# Antibody Fv variants against a Collinsella DUF2087 domain-containing protein

Target, a DUF2087 domain-containing protein from Collinsella: MDELIDFKKRFLKNGELVSIPKKESYKRIMLLWAVSFFELNTSYTELQVNRVLSQLYPDYAVLRRYLVDYGFLLRDERGLKYEVNRDVHGIES

Starting Fv, with the heavy and light chains each numbered sequentially: VH: QITLKESGPTLVKPTQTLTLTCTFSGFSLSELNVAVSWIRQPPGKALEWLASIYSERHPFYNPSLKSRLTVTKDTSKNQVVLTMTNMDPVDTATYYCAREKLFIFEYWGQGTLVTVSS VL: DIQMTQSPSSLSTSVGDRVTITCRASQDIDKELAWYQQKPGKAPKLLIYDANTLQSGVASRFSGSGSGTDFTFTISSLQPEDVATYFCQQIRSRTRTFGQGTKLEIK

Predicted structure:
Amino acid sequence: MDELIDFKKRFLKNGELVSIPKKESYKRIMLLWAVSFFELNTSYTELQVNRVLSQLYPDYAVLRRYLVDYGFLLRDERGLKYEVNRDVHGIES
Amino acid sequence: QITLKESGPTLVKPTQTLTLTCTFSGFSLSELNVAVSWIRQPPGKALEWLASIYSERHPFYNPSLKSRLTVTKDTSKNQVVLTMTNMDPVDTATYYCAREKLFIFEYWGQGTLVTVSS
Amino acid sequence: DIQMTQSPSSLSTSVGDRVTITCRASQDIDKELAWYQQKPGKAPKLLIYDANTLQSGVASRFSGSGSGTDFTFTISSLQPEDVATYFCQQIRSRTRTFGQGTKLEIK
Repeated sequence: MDELIDFKKRFLKNGELVSIPKKESYKRIMLLWAVSFFELNTSYTELQVNRVLSQLYPDYAVLRRYLVDYGFLLRDERGLKYEVNRDVHGIES
Repeated sequence: QITLKESGPTLVKPTQTLTLTCTFSGFSLSELNVAVSWIRQPPGKALEWLASIYSERHPFYNPSLKSRLTVTKDTSKNQVVLTMTNMDPVDTATYYCAREKLFIFEYWGQGTLVTVSS
Repeated sequence: DIQMTQSPSSLSTSVGDRVTITCRASQDIDKELAWYQQKPGKAPKLLIYDANTLQSGVASRFSGSGSGTDFTFTISSLQPEDVATYFCQQIRSRTRTFGQGTKLEIK
């Protein structure tokens, strides 16, 4: 709770990410915040993922890569479909 | 089901401030990635996006008009208000509010023609 | 900002004809493009999104294709009720921008 508030104060301006945190703890909080913009049990195309993330950060491709690499979004082998990783959903609850 | 309706003055004098209200139903701004947006269309011309307002983020404005625009919301009334300062005859247009999801405008109000003349 | 350029500006064809309208983006937008129909005196209606996905309830004679910078909207067989102005919109960037429109009339 306090960490999320501190993250938003330090890294957001007008609800948008201004820079990607270098410290891993803040980076994971950023990714939890970013994934919260995706509905559970919903399949997204890459274009739909890009539109969600572009509202958060201009370099949406970097943010998408972090979400996949850190396991917050699951991507199929062909990169055609994305979904929220439900196992990660409870990590910060 | 989902509806939006624009209301406000239809005639405004040059230099005055335009205030338009969008009243909507059948959805909530708290829905993920949903905005209420303002788009205008001068007679016989292209659509021009003005602004979009979300539940938890600051409004987004067309950069070319940002200094003249303010959008606010009243969630208890399901209303969004557009204010546009320093109106000029070139601002004569039909003004629409629309429900936007992921940059796509699926539901539109019927629009209101605002004429700016002396 | 991403500029959208449509051609032709206007088009007059016969009922039953195939209609083709093009839209060009000033930079690569992948398939992030929508098409709208606007009948005289009415608000725009969404027909197609993501370049080629038909909106629910839209007639199958409408279709879209293309990616990158060049996009095409097609009516396979023009009907009288298709008299309208058609607009493209890029859905890639935050500054929402539209094409200038193509006015479609029947001869």

All structures and effects described here were computed rather than measured, with each outcome resting on how a structure prediction rated the interface.

## 1. Light R to M at position 92

The first step changed light R92, which hydrogen-bonded to target Y60, to M. The modelled interaction got weaker, and the starting design remained the incumbent. The variant could not be placed on the target with confidence. M is long and flexible like R but has no side-chain hydrogen-bond donor, so losing the link to Y60 was a likely cause.

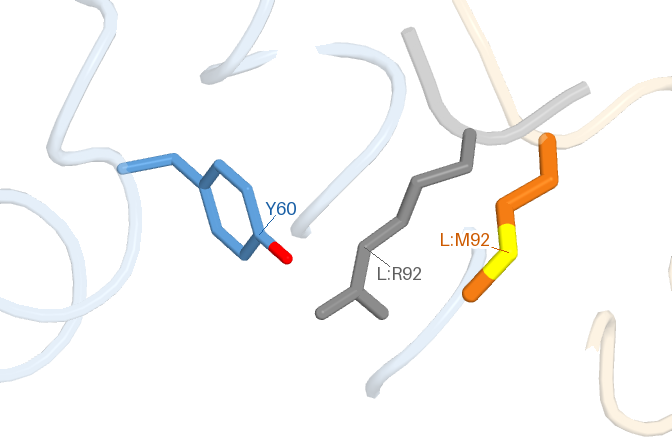
Light R to M at position 92 beside target Y60, with the old side chain in gray, the new one in orange and the target in blue. The close-ups each come from a single predicted structure, whose polar contacts are dashed; a bond that most other predictions lack is treated as absent in the text.

## 2. Heavy L to V at position 102

Heavy L102, in CDR-H3, lay against target R51 and V52 and bonded to R51 through its own backbone. Replacing it with V weakened the modelled interaction, and the mutation was dropped. No reliable binding geometry emerged. V is shorter and branches next to the backbone, so it may have covered this part of the target helix less well.

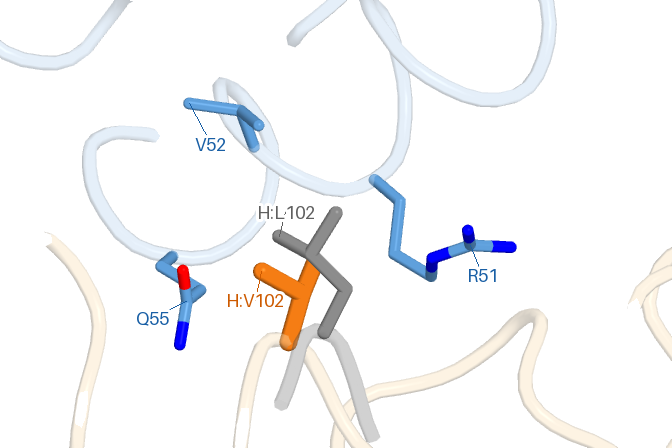
Heavy L to V at position 102, with target R51, V52 and Q55.

## 3. Heavy Y to L at position 54

This step put L in place of heavy Y54, a CDR-H2 residue hydrogen-bonded to target Q55. The modelled interaction stayed about the same, and Y was retained. L only grazed Q55, and both the heavy R57 bond to Q55 and the light I91 packing against target R51 disappeared. These contacts apparently added little in this setting.

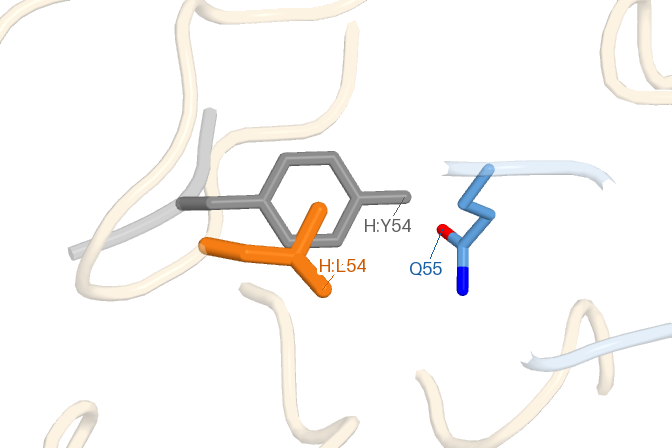
Heavy Y to L at position 54, next to target Q55.

## 4. Heavy F to N at position 60

Heavy F60, which rested against E16 in a target loop, was changed to N. There was no appreciable change in the modelled interaction, so the incumbent stood. The smaller, polar N hardly reached E16. An aromatic ring usually gains little from an acidic neighbour, which may be why it was dispensable.

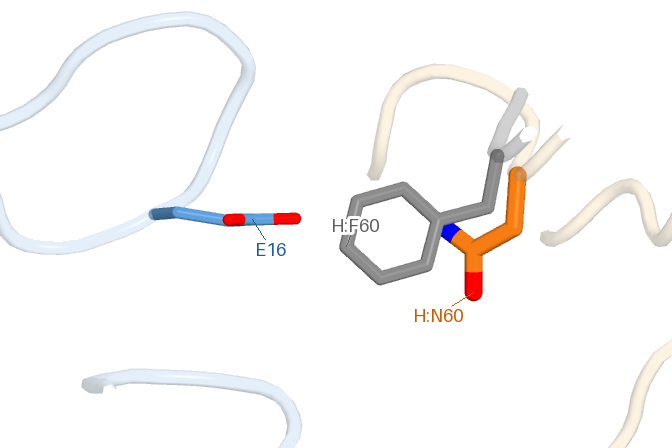
Heavy F to N at position 60, next to target E16.

## 5. Heavy F to T at position 103

In CDR-H3, heavy F103 lay across target R51 and Q55, a helical turn apart. With T in its place the modelled interaction became weaker, and F was kept. The predicted arrangement was too uncertain to assign new contacts. A small polar side chain probably could not replace the broad face that the ring offered to these long target side chains.

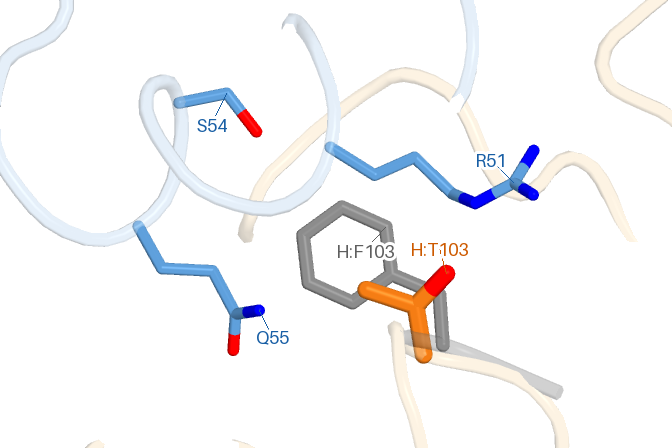
Heavy F to T at position 103, with target R51, S54 and Q55.

## 6. Light D to W at position 50

Light D50, in CDR-L2, formed a salt bridge with target R51. Mutation to W gave a weaker modelled interaction and was not carried forward. The prediction did not settle on a trustworthy complex. Removing a negative charge beside R51 could explain the result, as could crowding by the bulky indole.

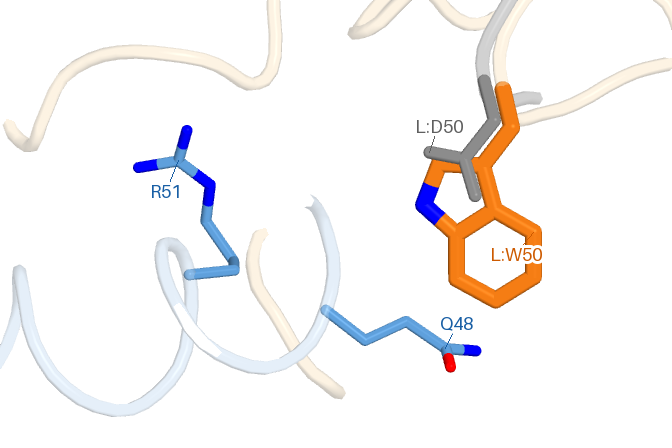
Light D to W at position 50, with target Q48 and R51.

## 7. Heavy N to V at position 33

V replaced heavy N33, a CDR-H1 residue hydrogen-bonded to the backbone of target F37. The modelled interaction weakened, leaving the incumbent in place. Where this variant would sit remained uncertain. The side chain of V cannot form hydrogen bonds, so it may have left a target backbone group without a partner.

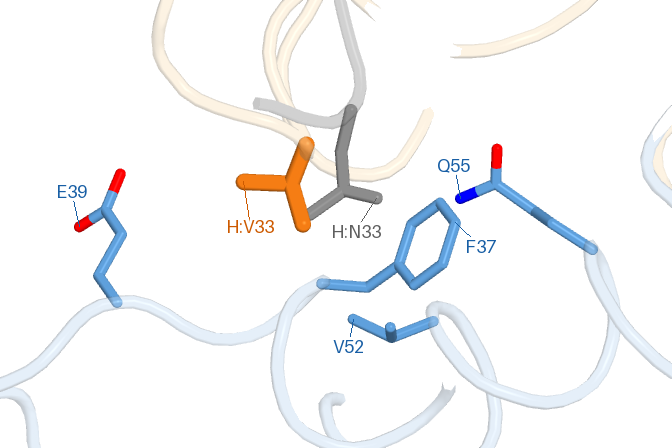
Heavy N to V at position 33, with target F37, E39, V52 and Q55.

## 8. Heavy N to R at position 33

The same heavy N33, with its bond to the target F37 backbone, was next changed to R. The strength of the modelled interaction was essentially unchanged, and N stayed.

R bonded to the backbone of target S36 and lay along F37, F38 and E39. Elsewhere, heavy E56 gained a salt bridge to target K8, light D50 a hydrogen bond to target Q48, and the light I91 backbone a bond to target R51. Heavy L32 lost its packing against target E39, and light R92 its bond to target Y60. The gains and losses seemed to cancel. Together with the V variant, this suggested that position 33 needed a polar group able to reach the target backbone.

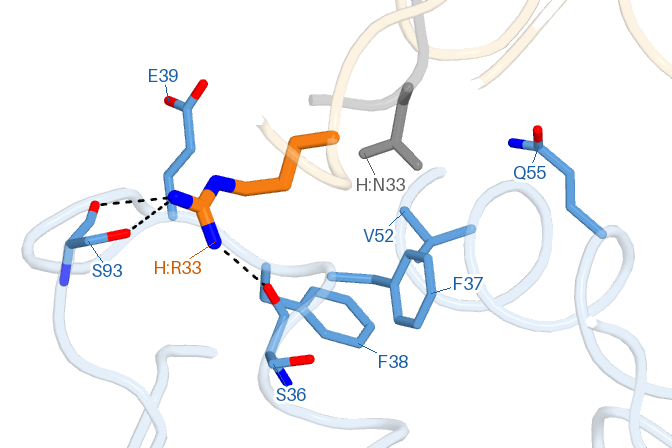
Heavy N to R at position 33, with target residues including S36, F37, F38 and E39.

## 9. Heavy L to F at position 102

This step exchanged heavy L102, which contacted target R51 and V52 and made a backbone bond to R51, for F. The modelled interaction got stronger, and the variant became the incumbent.

F kept the contact with V52 and reached target Y44 and Q48, giving up R51, which now bonded to the light I91 backbone. Also lost were the heavy R57 bond to target Q55, the heavy K101 salt bridge to target E39 and the light D30 contact with target L47. The larger ring probably filled the patch between Y44 and V52 well enough to outweigh those losses.

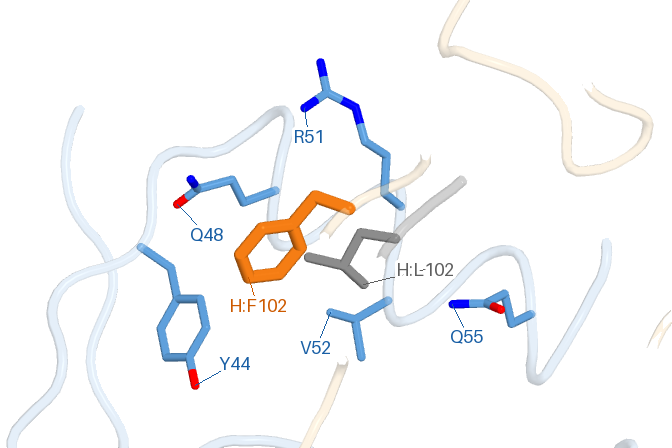
Heavy L to F at position 102, with target Y44, Q48, R51, V52 and Q55.

## 10. Heavy R to Y at position 57

In the new incumbent, heavy R57 of CDR-H2 leaned on target F37. Changing it to Y strengthened the modelled interaction, and the mutation was carried forward alongside heavy F102.

Y packed against target F37, Q55 and L56 and hydrogen-bonded to the backbone of V52. Heavy E56 also moved against F37, while heavy L32 lost that contact. The largely nonpolar surface of F37 and L56 likely suited a ring better than a charged group, with the hydroxyl adding a polar anchor.

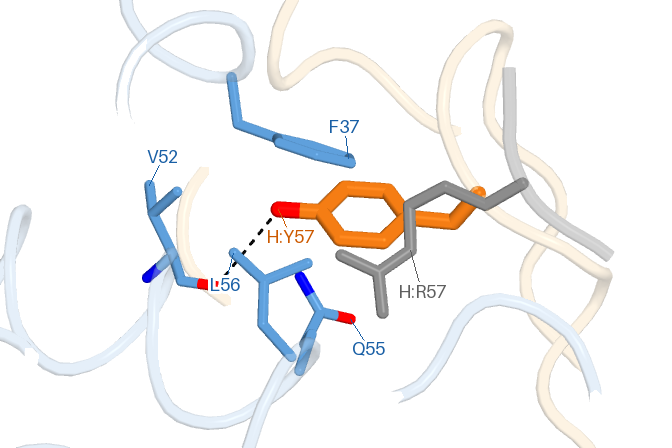
Heavy R to Y at position 57, with target F37, V52, Q55 and L56.

## 11. Light E to G at position 32

Light E32, in CDR-L1, touched target L47 and formed a salt bridge with R51. Mutation to G left the modelled interaction about where it was, and the incumbent kept E. With no side chain, G made only marginal contact with R51. Light D50 also paired with R51, which may have made the charge at position 32 redundant.

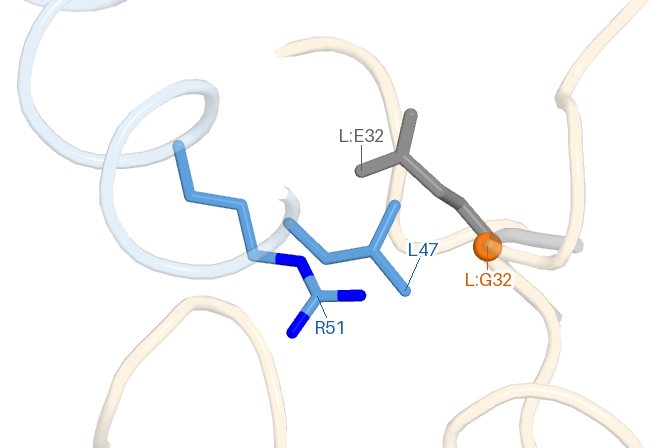
Light E to G at position 32, with target L47 and R51.

## 12. Heavy F to D at position 102

D was substituted for heavy F102, whose ring sat against target Y44, Q48 and V52. The modelled interaction became far weaker, and the mutation was rejected. No dependable placement of the Fv was found. D probably gave up the nonpolar packing and brought in a charge that was costly to bury, even with target R51 nearby.

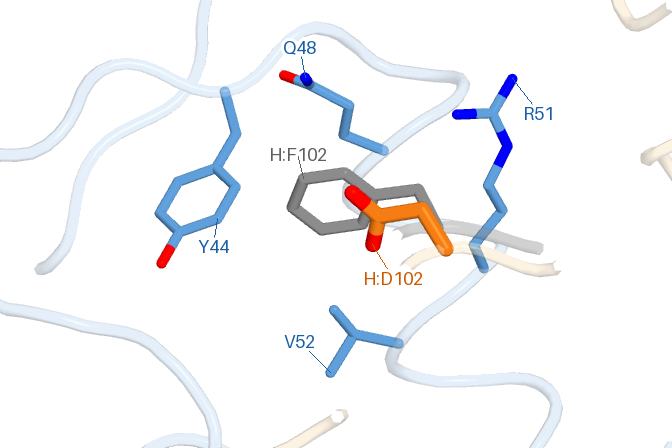
Heavy F to D at position 102, with target Y44, Q48, R51 and V52.

## 13. Light R to S at position 92

Light R92, still hydrogen-bonded to target Y60, was shortened to S. The result was a weaker modelled interaction, so R remained. S merely brushed target S54 and made no bond to Y60. Since M had offered length without a donor and S offered a donor without length, this CDR-L3 position appeared to need both, or perhaps the positive charge itself.

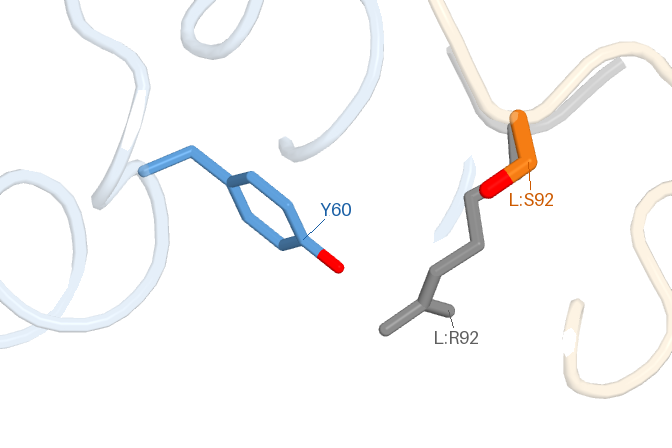
Light R to S at position 92, with target Y60.

## 14. Heavy Y to I at position 57

Heavy Y57 covered target F37, Q55 and L56 and bonded to the V52 backbone. When it was changed to I, the modelled interaction lost strength, and the incumbent held.

I57 still touched F37 and Q55 but lacked the L56 contact and the hydrogen bond. Heavy L32 regained contact with F37, and light D50 lost its packing against target L47. Nonpolar character alone therefore seemed insufficient, with the reach and hydroxyl of Y the likely difference.

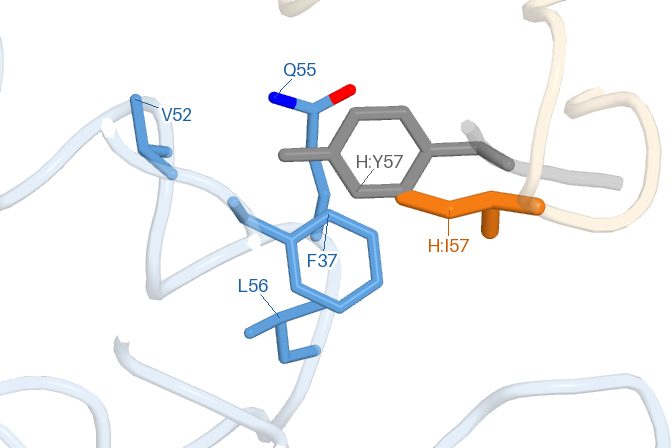
Heavy Y to I at position 57, with target F37, V52, Q55 and L56.

## 15. Light I to Y at position 91

Light I91, in CDR-L3, packed against target R51 and bonded to it through its own backbone. Introducing Y made the modelled interaction much weaker, and the variant was set aside.

Y scarcely contacted R51, the backbone bond was gone, and heavy Y57 lost its bond to the target V52 backbone. The ring was probably too large for the space, disturbing the fit of both chains.

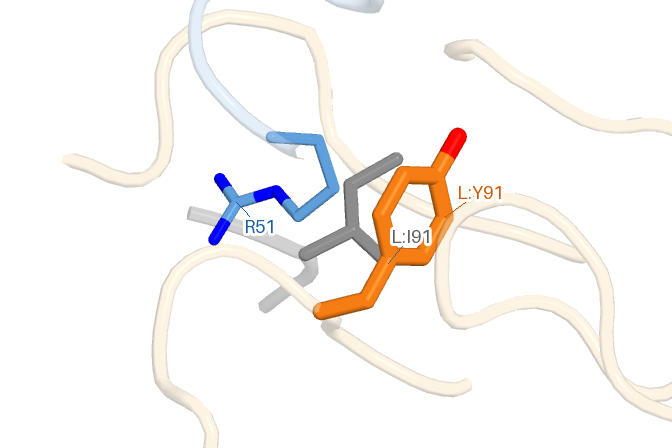
Light I to Y at position 91, beside target R51.

## 16. Light I to L at position 91

Light I91, with its packing and backbone bond to target R51, was then changed to its isomer L. The modelled interaction grew stronger, and light L91 joined heavy F102 and Y57 in the incumbent.

L made the same contacts as I, so the contacts did not explain the gain. Moving the branch point one carbon away from the backbone may have allowed a more comfortable fit against R51.

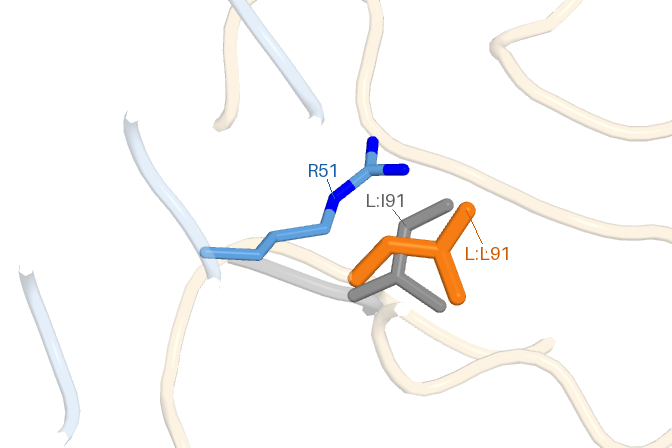
Light I to L at position 91, beside target R51.

## 17. Heavy F to V at position 102

This step replaced heavy F102, in contact with target Y44, Q48 and V52, with V. The modelled interaction weakened sharply, and F was retained.

V touched target R51 and V52 but no longer reached Y44 or Q48. The heavy Y57 bond to the V52 backbone and the light L91 backbone bond to R51 were also lost. As in step 2, V seemed too small, consistent with a preference at this position for F over L over V.

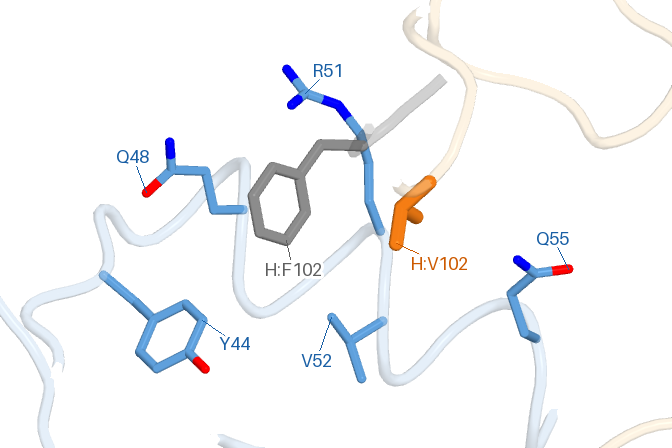
Heavy F to V at position 102, with target Y44, Q48, R51, V52 and Q55.

## 18. Light L to Q at position 91

Light L91, which lay against target R51 and made a backbone bond to it, was changed to Q. A far weaker modelled interaction followed, and the incumbent was unchanged.

Q still packed against R51, but the backbone bond disappeared, as did the bond from light R96 to target Q55. Heavy L32 gained contact with target F37. Because Q is close to L in size, its polar amide was the likely problem in a site that seemed to suit a compact hydrocarbon.

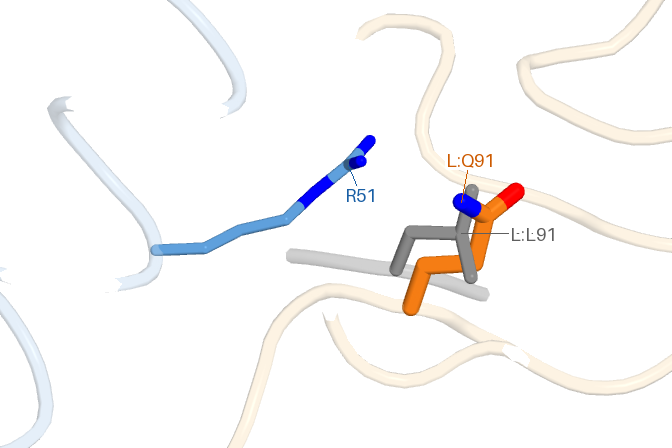
Light L to Q at position 91, beside target R51.

## The best design and what the predictions favored

The best of the series was the incumbent from step 16, which combined heavy L to F at position 102, heavy R to Y at position 57 and light I to L at position 91. Its modelled interaction was far stronger than that of the starting design, and its interface was predicted with confidence.

Final Fv: VH: QITLKESGPTLVKPTQTLTLTCTFSGFSLSELNVAVSWIRQPPGKALEWLASIYSEYHPFYNPSLKSRLTVTKDTSKNQVVLTMTNMDPVDTATYYCAREKFFIFEYWGQGTLVTVSS VL: DIQMTQSPSSLSTSVGDRVTITCRASQDIDKELAWYQQKPGKAPKLLIYDANTLQSGVASRFSGSGSGTDFTFTISSLQPEDVATYFCQQLRSRTRTFGQGTKLEIK

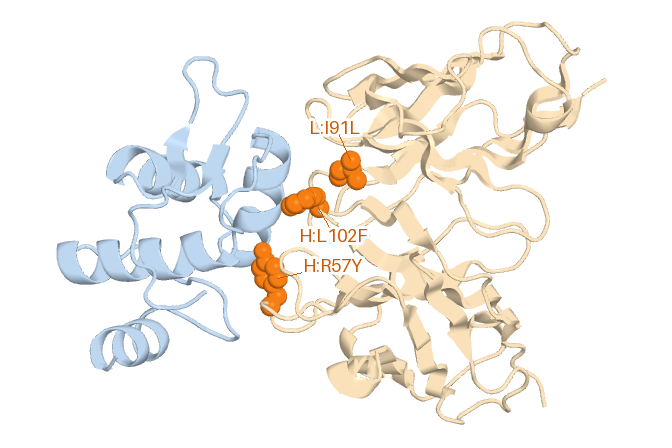
The final complex, with the target in pale blue, the Fv in pale orange and the side chains that differ from the start as orange spheres.

The predictions favored aromatic side chains on the heavy chain, laid along the target helix that carries R51, V52 and Q55. Position 102 did best with F reaching target Y44, Q48 and V52, position 103 with F across R51 and Q55, and position 57 with Y against F37 and L56 and bonded to the V52 backbone. On the light chain, they favored surrounding target R51 with an acidic D at position 50 and an aliphatic L at position 91. They also favored light R92 reaching target Y60, and N or R at heavy position 33 bonding to the target backbone.

The changes predicted to be worth avoiding were small or acidic residues at heavy 102, the small polar T at heavy 103, loss of the ring at heavy 57 and the nonpolar V at heavy 33. On the light chain they were a bulky or polar residue at 91, W in place of the acid at 50, and M or S at 92. Heavy positions 54 and 60 and light position 32 each tolerated the one substitution tried, so a contact seen in a model was not always one that the predicted interaction depended on.